User: The target is heat shock protein HspQ.

Target sequence: MENDILFNIGQLIYHKKFNYRGVIIDVDPHFMLTEQWYQKMANSQPPKDQPWYHVLVHNSAQQTYVAQRNLTDDKSQKPINHPEIDHHFSGFSEGKYNLGLRIN

Starting antibody Fv, numbered sequentially along each chain: VH: QVQLVQSGAEVKKPGASVKVSCKGSGYTDLNVAIHWVRQAPGQRLEWIGEIFLRFKFARYNQKFKGRVTLTVDISASTAYMELSSLRSEDTAVYYCARSTTKNGAMEIWGQGTLVTVSS VL: DVVMTQSPLSLPVTPGEPASISCRSSQSLLIDNVIDLLNWYLQKPGQSPQLLIYGASDRASGVPDRFSGSGSGTDFTLKISRVEAEDVGVYYCMQMLQRPRTFGQGTKVEIK

Structure prediction before any mutation:
Amino acid sequence: MENDILFNIGQLIYHKKFNYRGVIIDVDPHFMLTEQWYQKMANSQPPKDQPWYHVLVHNSAQQTYVAQRNLTDDKSQKPINHPEIDHHFSGFSEGKYNLGLRIN
Amino acid sequence: QVQLVQSGAEVKKPGASVKVSCKGSGYTDLNVAIHWVRQAPGQRLEWIGEIFLRFKFARYNQKFKGRVTLTVDISASTAYMELSSLRSEDTAVYYCARSTTKNGAMEIWGQGTLVTVSS
Amino acid sequence: DVVMTQSPLSLPVTPGEPASISCRSSQSLLIDNVIDLLNWYLQKPGQSPQLLIYGASDRASGVPDRFSGSGSGTDFTLKISRVEAEDVGVYYCMQMLQRPRTFGQGTKVEIK
């Protein structure tokens, strides 16, 4: 099975199961949290050996940890309302956020 | 007994390169990452980067990108950190550390490798 | 980068007394409103760092229960209920929320 990273930092995404928009701020190539978190929070039992993403949730102050299987592209192309956006990105154009010249 | 054993101390001149090895044992799950962390004299711990064993996927602290390369030899259970274009500021003890799930916590650390850069 | 700030930087203690170390992050470390990606390490003199606490409050294997971690979001505390001579060293908090991973300045605990 391909274990490819499908979504990039700054990309808008949609959570298919919980129906929210967000933006990717980081990625792990496999699950990195605890088994206790997984059993409590990951009810769909998504694969641990595939990418998991850190997501800023639209219209929320929340940051979530989401398996690749639960994500798809956000077709709206609209910016994300989140208080931490400017900590991560320098701008928004063409439906995605830009990291600027700082860390990457 | 699970532990990480690093290669011995190195003395280098400015402009040279150093390659530090980190040999592990007892791996039953390849879903681990090997981190590299350094500590210059009197300074805090500084994260250099990490490499994921199963995928050979590396992430770097941008401070070191362009000068550091992380690699792994899965069959030998050995990770490597190569730092090039050495400067006197790179004098430090270099540690490898292994993390698994526990929120990425570095549970197992190597003994450290002193790299001294002097002319 | 996430900046981690510890206080105090030097903490002389009397054996048998409690000790408390503060760690503050420049950004919230909380994921899913459930878990904080904050770890504590102890580096004893002449040794490699060792993990004490992960997830802000969970003790690593083999760590005595006199060590406890608390806090959430941006403010975290490590407490030693009764300091022992073997507890001397430098304590570091570390965030795992973002890359690069970053450590606090360290808090040197020593017997006075």
């Amino acid at each position: 099975m391909e274990n490819d990273i499908l979504f990039n930092i700054g990309q808008l995404i949609y959570h298919k199961k919980f129906n929210y928009r967000g933006v990717i701020i980081d990625v792990d190539p496999h699950f990195m949290l605890t088994e206790q978190w997984y059993q409590k929070m990951a009810n769909s039992q998504p694969p641990k050996d595939q990418p998991w993403y850190h997501v800023l949730v639209h219209n929320s102050a929340q940051q979530t940890y989401v398996a690749q299987r639960n994500l798809t592209d956000d077709k709206s192309q609209k910016p994300i309302n989140h208080p931490e956006i400017d900590h991560h990105f320098s701008g928004f154009s063409e439906g995605k956020y830009n990291l600027g010249l700082r860390i990457n | 007994q699970v532990q990480l054993v690093q290669s011995g101390a190195e003395v280098k001149k400015p402009g040279a390169s150093v390659k530090v090895s980190c040999k592990g044992s007892g791996y039953t799950d390849l879903n681990v990452a090997i981190h590299w962390v350094r500590q210059a004299p009197g300074q805090r711990l500084e994260w250099i980067g990490e490499i994921f064993l199963r995928f050979k996927f590396a992430r770097y602290n941008q401070k070191f990108k362009g000068r550091v390369t992380l690699t792994v030899d899965i069959s030998a259970s050995t990770a490597y950190m190569e730092l090039s274009s050495l400067r006197s500021e790179d004098t430090a003890v270099y540690y490898c550390a292994r993390s698994t799930t526990k929120n990425g916590a570095m549970e197992i650390w190597g003994q450290g490798t002193l790299v001294t850069v002097s002319s | 980068d996430v900046v981690m700030t510890q206080s105090p930087l030097s903490l002389p203690v009397t054996p048998g007394e409690p000790a408390s170390i503060s760690c503050r992050s420049s950004q919230s470390l909380l994921i899913d409103n459930v878990i904080d990606l904050l770890n504590w390490y102890l580096q004893k003199p002449g040794q490699s760092p060792q993990l004490l606490i992960y997830g802000a409050s969970d003790r690593a294997s083999g760590v005595p229960d006199r060590f406890s971690g608390s806090g959430s979001g941006t403010d975290f505390t490590l407490k030693i209920s009764r300091v022992e001579a073997e507890d001397v060293g430098v304590y570091y908090c570390m965030q795992m929320l973002q890359r690069p991973r970053t450590f606090g300045q360290g808090t040197k605990v020593e017997i006075k």

Reply: All structures and binding outcomes here are computed predictions, and none has been measured.

User: Round one is light Q98H. Light Gln98 rests against target His88 and hydrogen-bonds to it. Judge this variant: does binding drop?

Reply: No, predicted binding climbs, and this becomes the baseline. Light His98 only grazes target Gln63 and His88. The benefit may be indirect: heavy Thr101 gains a backbone hydrogen bond with target Glu35, and light Arg99 settles against target Asp26.

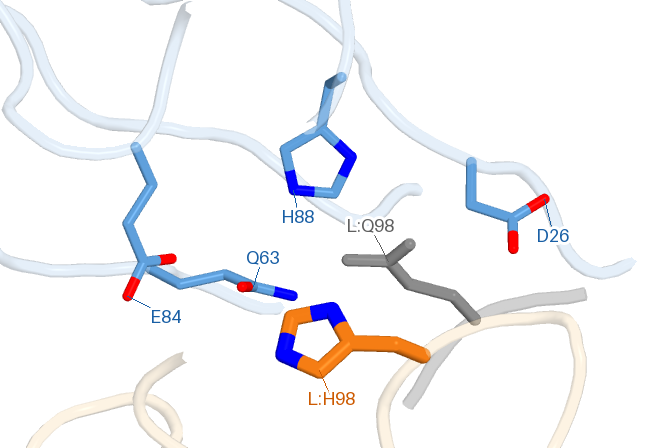
Light Q98H, with the old side chain gray, the new one orange, and target Asp26, Gln63, Glu84 and His88 blue. Each close-up shows one of several predicted models, with close polar atoms joined by dashes; the description keeps to bonds found in a majority of the models.

User: Heavy Asn103 skims target Thr34, while light Leu30 brushes target Gln63 and light Leu97 presses against it. Is binding impaired by heavy N103D with light L30W and L97P?

Reply: Yes, severely in the prediction, so the baseline stays. The variant cannot be placed reliably on the target, leaving no contacts to show which change is responsible.

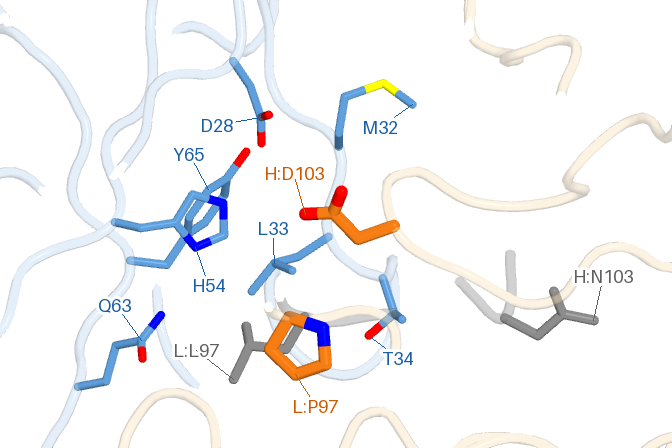
Heavy N103D and light L97P, overlaid on the baseline pose near target Thr34 and Gln63.

User: Light Val34 touches target Trp37, Lys40 and Met41, and light Arg99 forms salt bridges with target Asp26 and Asp28. In which direction do light V34Q and R99H push binding?

Reply: Sharply downward, as modelled, and neither is kept. Light Gln34 loses target Trp37, and light His99 offers just a hydrogen bond to target Asp26. Lost charge pairing and poorer hydrophobic contact could both contribute.

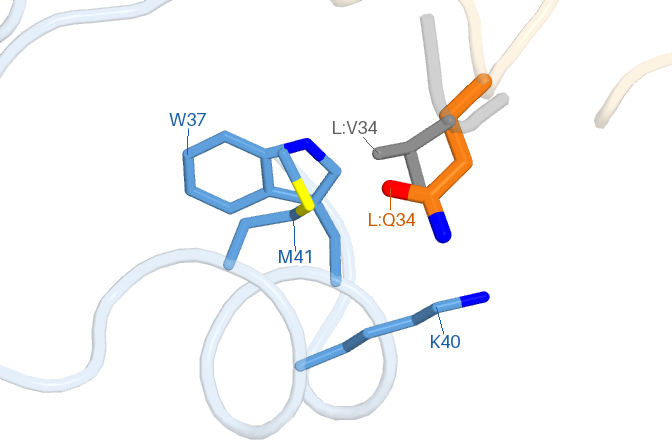
Light V34Q beside target Trp37, Lys40 and Met41.

User: Next come heavy F55L, heavy T101Y and light S28K. Heavy Phe55 contacts target Met1, Asn3, Pro29 and His30; heavy Thr101 lies against target Phe31 and Met32; light Ser28 grazes target Glu84. Would swapping the baseline for this variant improve our hit?

Reply: No, it's a predicted setback. Heavy Leu55 makes only glancing contact, and heavy Tyr101 keeps the backbone bond to target Glu35 but loses the packing. Light Lys28 stays peripheral. Looser heavy-chain packing may be the cost, though no change is isolated.

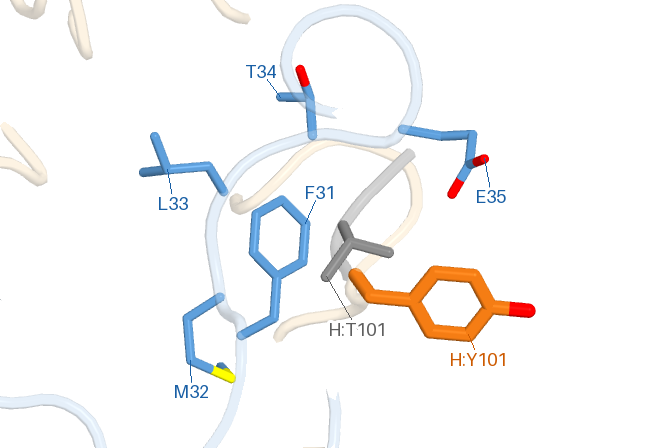
Heavy T101Y beside target Phe31, Met32 and Glu35.

User: Light Asp32 nestles among target Trp37, Met41 and Thr64, hydrogen-bonding to Trp37 and the backbones of Gln63 and Tyr65. Heavy Lys102 skims target Thr34 and Glu35, as light His98 does target Gln63 and His88. Should I expect heavy K102S with light D32T and H98Q to boost binding?

Reply: No, expect a decline, so the baseline stands. Heavy Ser102 takes over the backbone bond to target Glu35, and light Gln98 meets target His88. Light Thr32 loses target Met41 and the Tyr65 bond, a plausible but unproven cause.

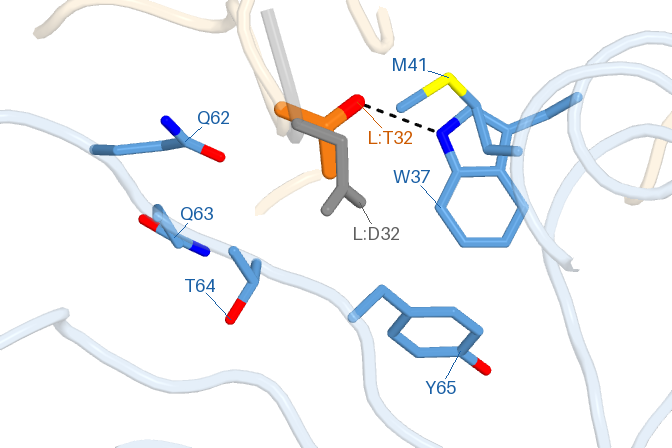
Light D32T among target Trp37, Met41, Thr64 and Tyr65.

User: Light Ser28 only just reaches target Glu84. Judge light S28D alone: does binding drop?

Reply: Yes, predicted binding drops, and serine stays. Light Asp28 makes the same faint contact. Repulsion between the acids is conceivable, but the contacts don't explain the result.

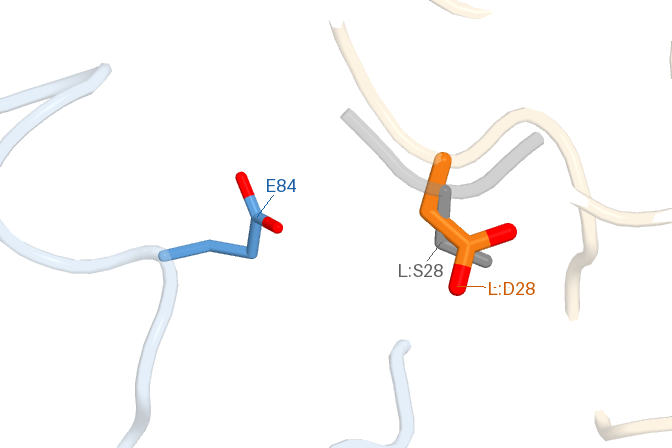
Light S28D near target Glu84.

User: Heavy Phe55 lies against target Met1, Asn3, Pro29 and His30. Is binding impaired by heavy F55Q?

Reply: No, it's roughly preserved in the prediction, and the baseline is unchanged. Heavy Gln55 retains only target Pro29, suggesting that the ring's wider contacts are dispensable.

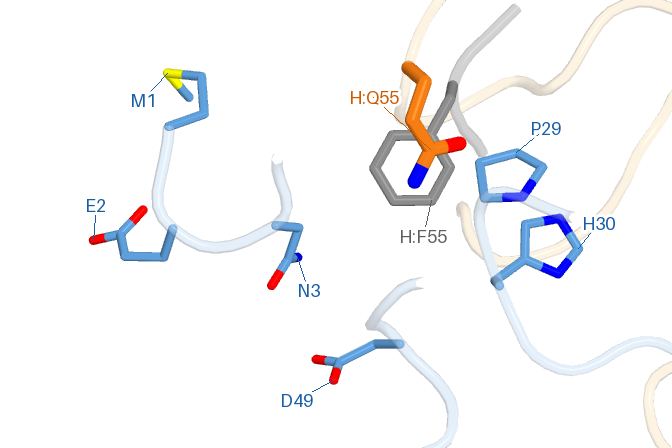
Heavy F55Q beside target Asn3, Pro29 and His30.

User: Light Ile31 sits against target Leu33, Thr64 and Tyr65. In which direction does light I31V push binding?

Reply: Nowhere much; computed binding stays put, and isoleucine remains. The shorter light Val31 keeps only target Thr64. Gains elsewhere may compensate, including light Ile35 and Tyr54 reaching target Thr34.

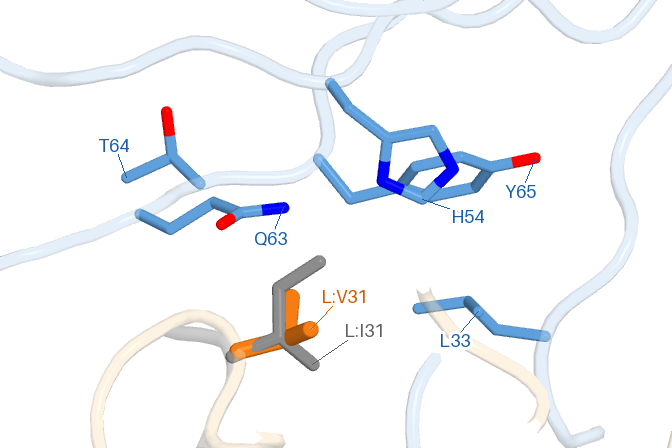
Light I31V beside target Leu33, Thr64 and Tyr65.

User: This round combines heavy F52Y, heavy N103R and light S28G. Heavy Phe52 covers target Pro29, His30 and Met32, while heavy Asn103 and light Ser28 brush target Thr34 and Glu84, respectively. Would this variant improve on the baseline?

Reply: No, a setback is predicted. Heavy Tyr52 keeps the packing and adds a hydrogen bond to target Asp28, and the other changed residues remain marginal. These contacts don't account for the decline.

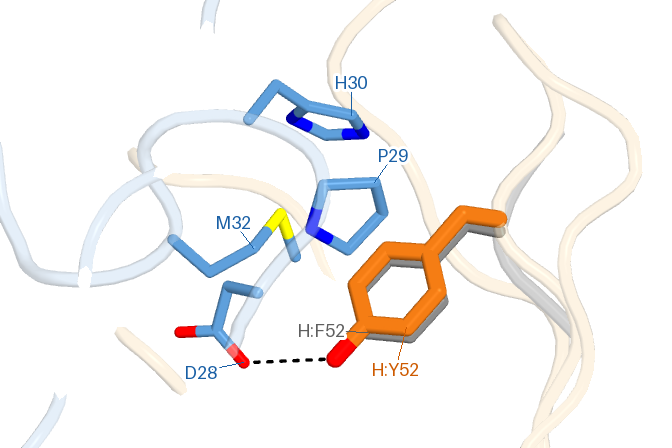
Heavy F52Y beside target Asp28, Pro29, His30 and Met32.

User: Heavy Asn31 grazes target His30, and heavy Thr101 contacts target Phe31, Met32 and Glu35. Should I expect heavy N31H and T101V to boost binding?

Reply: No, expect a decline, so neither carries forward. Heavy His31 leans on target His30, while heavy Val101 keeps the backbone bond but loses target Phe31 and Met32. Tyrosine loses that packing too, so threonine may fit better, though neither replacement appears alone.

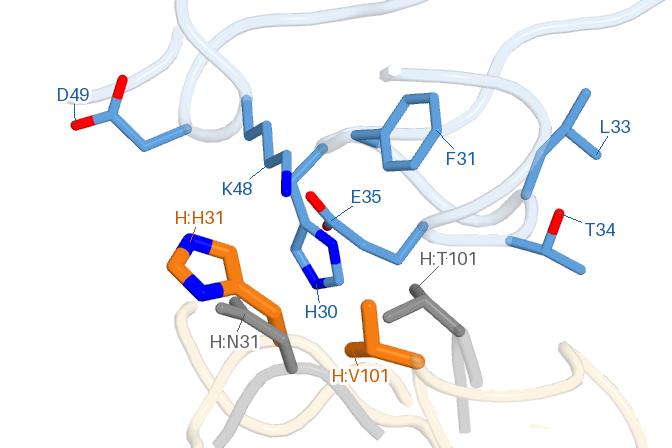
Heavy T101V and N31H near target His30, Phe31 and Glu35.

User: Back to light Ile31, against target Leu33, Thr64 and Tyr65. Judge light I31F: does binding drop?

Reply: Yes, modelled binding drops steeply, and the baseline holds. Light Phe31 adds target Trp37 and Gln63, but heavy Phe55 loses target His30, and heavy Thr101 loses target Phe31 and Glu35. Since valine is tolerated, the ring is probably too bulky and shifts the wider interface.

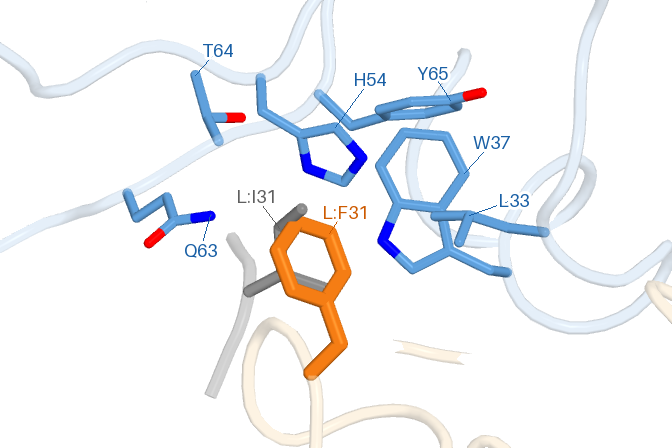
Light I31F among target Leu33, Trp37, Gln63 and Tyr65.

User: Heavy Gly104 skims target Thr34, light Gln27 touches target His87, and light Asp32 hydrogen-bonds to target Trp37, Gln63 and Tyr65. Is binding impaired by heavy G104T with light Q27N and D32Y?

Reply: Yes, the predicted impairment is large, and none is kept. Heavy Thr104 meets target Leu33, light Asn27 scarcely reaches target His87, and light Tyr32 touches target Met41 and Gln62 without aspartate's hydrogen bonds. Losing that network is a likely contributor, though the other changes could matter too.

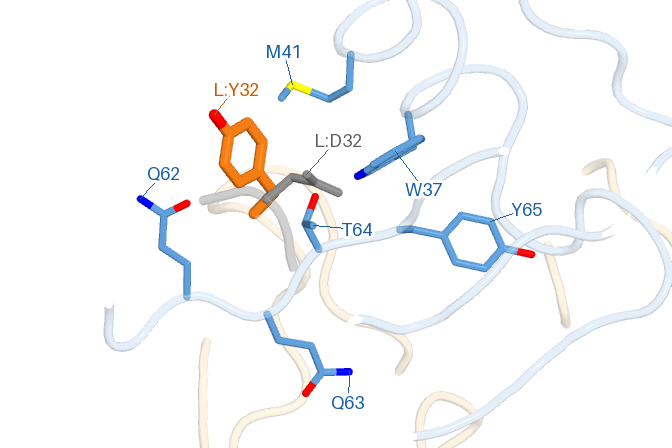
Light D32Y near target Trp37, Met41, Gln62 and Tyr65.

User: Heavy Lys102 brushes target Thr34 and Glu35, light Ile35 rests on target Trp37, and light His98 grazes target Gln63 and His88. In which direction does heavy K102D with light I35L and H98Q push binding?

Reply: Upward in the prediction, making this the baseline. Heavy Asp102 takes over the backbone bond to target Glu35, light Leu35 spans target Leu33 and Trp37, and light Gln98 hardly meets target His88. Light Ile31 also gains target His54 and Gln63. Better hydrophobic fit may help, but no single change can take the credit.

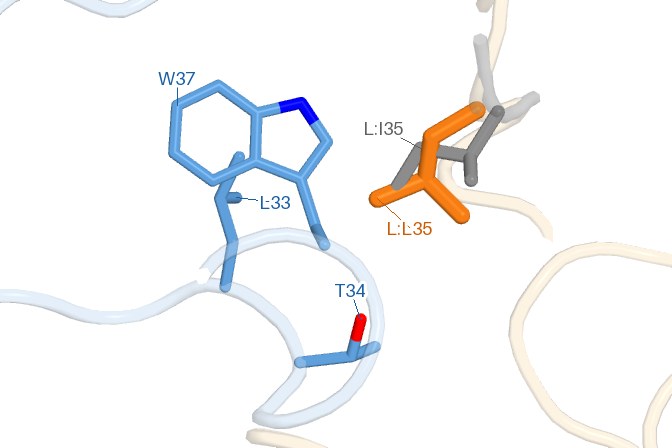
Light I35L beside target Leu33, Thr34 and Trp37.

User: Heavy Phe55 now contacts target Asn3, Pro29 and His30, while heavy Phe57 just brushes that proline. Would adopting heavy F55Q and F57Y improve our hit?

Reply: Yes, a predicted improvement, and both join the baseline. Heavy Gln55 keeps target Pro29, and heavy Tyr57 lies against target Ile5 and Pro29. Heavy F55Q alone is neutral on the earlier baseline, so the tyrosine's fit against these nonpolar residues is the likelier cause, though the changes may cooperate.

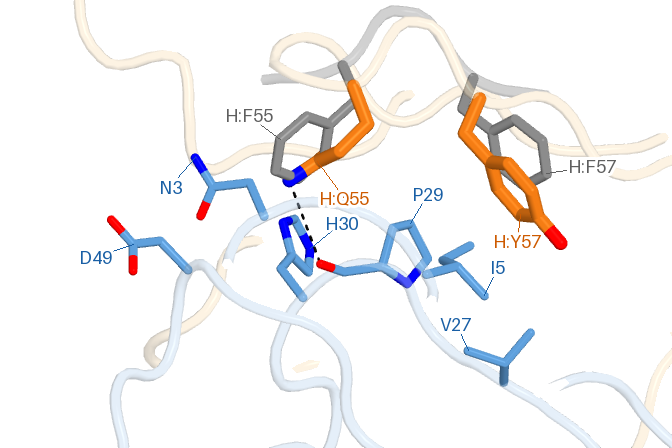
Heavy F55Q and F57Y near target Ile5, Pro29 and His30.

User: Heavy Glu50 grazes target Met32, and light Leu35 touches target Leu33, Thr34 and Trp37. Should I expect heavy E50Y with light L35F to boost binding?

Reply: No, expect a decline, leaving the baseline in place. Heavy Tyr50 skims target Asp28, and light Phe35 trades target Leu33 and Thr34 for Gln36, Lys40 and Met41. Heavy Arg59 loses its salt bridge to target Asp26. Either new ring might disturb the fit.

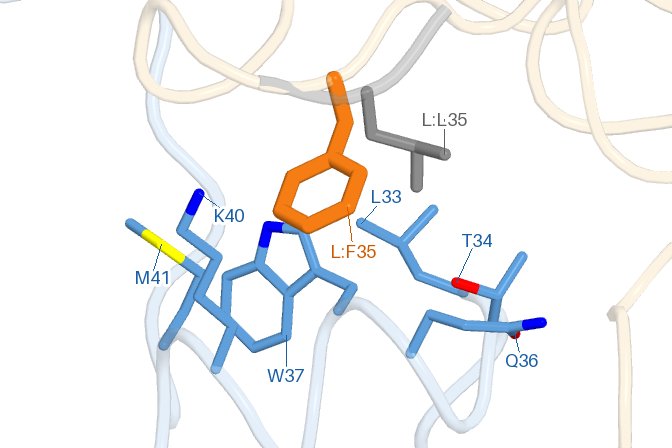
Light L35F among target Leu33, Gln36, Trp37, Lys40 and Met41.

User: Which design is best overall?

Reply: The one with heavy F55Q, F57Y and K102D plus light I35L, with light Gln98 restored. It is predicted to bind far better than the start, through a confidently modelled interface.

Its sequence: VH: QVQLVQSGAEVKKPGASVKVSCKGSGYTDLNVAIHWVRQAPGQRLEWIGEIFLRQKYARYNQKFKGRVTLTVDISASTAYMELSSLRSEDTAVYYCARSTTDNGAMEIWGQGTLVTVSS VL: DVVMTQSPLSLPVTPGEPASISCRSSQSLLIDNVLDLLNWYLQKPGQSPQLLIYGASDRASGVPDRFSGSGSGTDFTLKISRVEAEDVGVYYCMQMLQRPRTFGQGTKVEIK

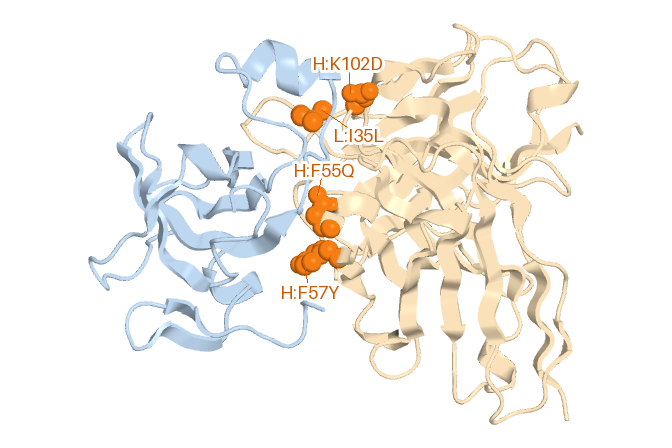
The whole complex, with the target pale blue, the binder pale orange and side chains that differ from the start as orange spheres.

User: What does this target want from a binder?

Reply: The predictions favor positive charge facing its acidic strand: light Arg99 pairs with target Asp26 and Asp28, and heavy Arg59 with target Asp26. They also favor a compact hydrogen-bonding residue, light Asp32, beside target Trp37 and the backbone of Gln63 and Tyr65.

Around target Leu33, Trp37, Met41 and Thor64, they favor modest aliphatic side chains: light Ile31 or Val31, light Val34 and light Leu35. Aromatic rings suit the area around target Pro29, through heavy Phe52 and Tyr57, while heavy position 55 needs no ring. Heavy Thr101 and Asp102 supply packing, a backbone bond to target Glu35 and a salt bridge to target Lys48.

The clearest things to avoid are phenylalanine at light 31 and aspartate at light 28. Combined changes also argue, less directly, against replacing light Asp32, light Arg99 or heavy Thr101, and against rings at heavy 50 and light 35. Extra local contact does not ensure better predicted binding.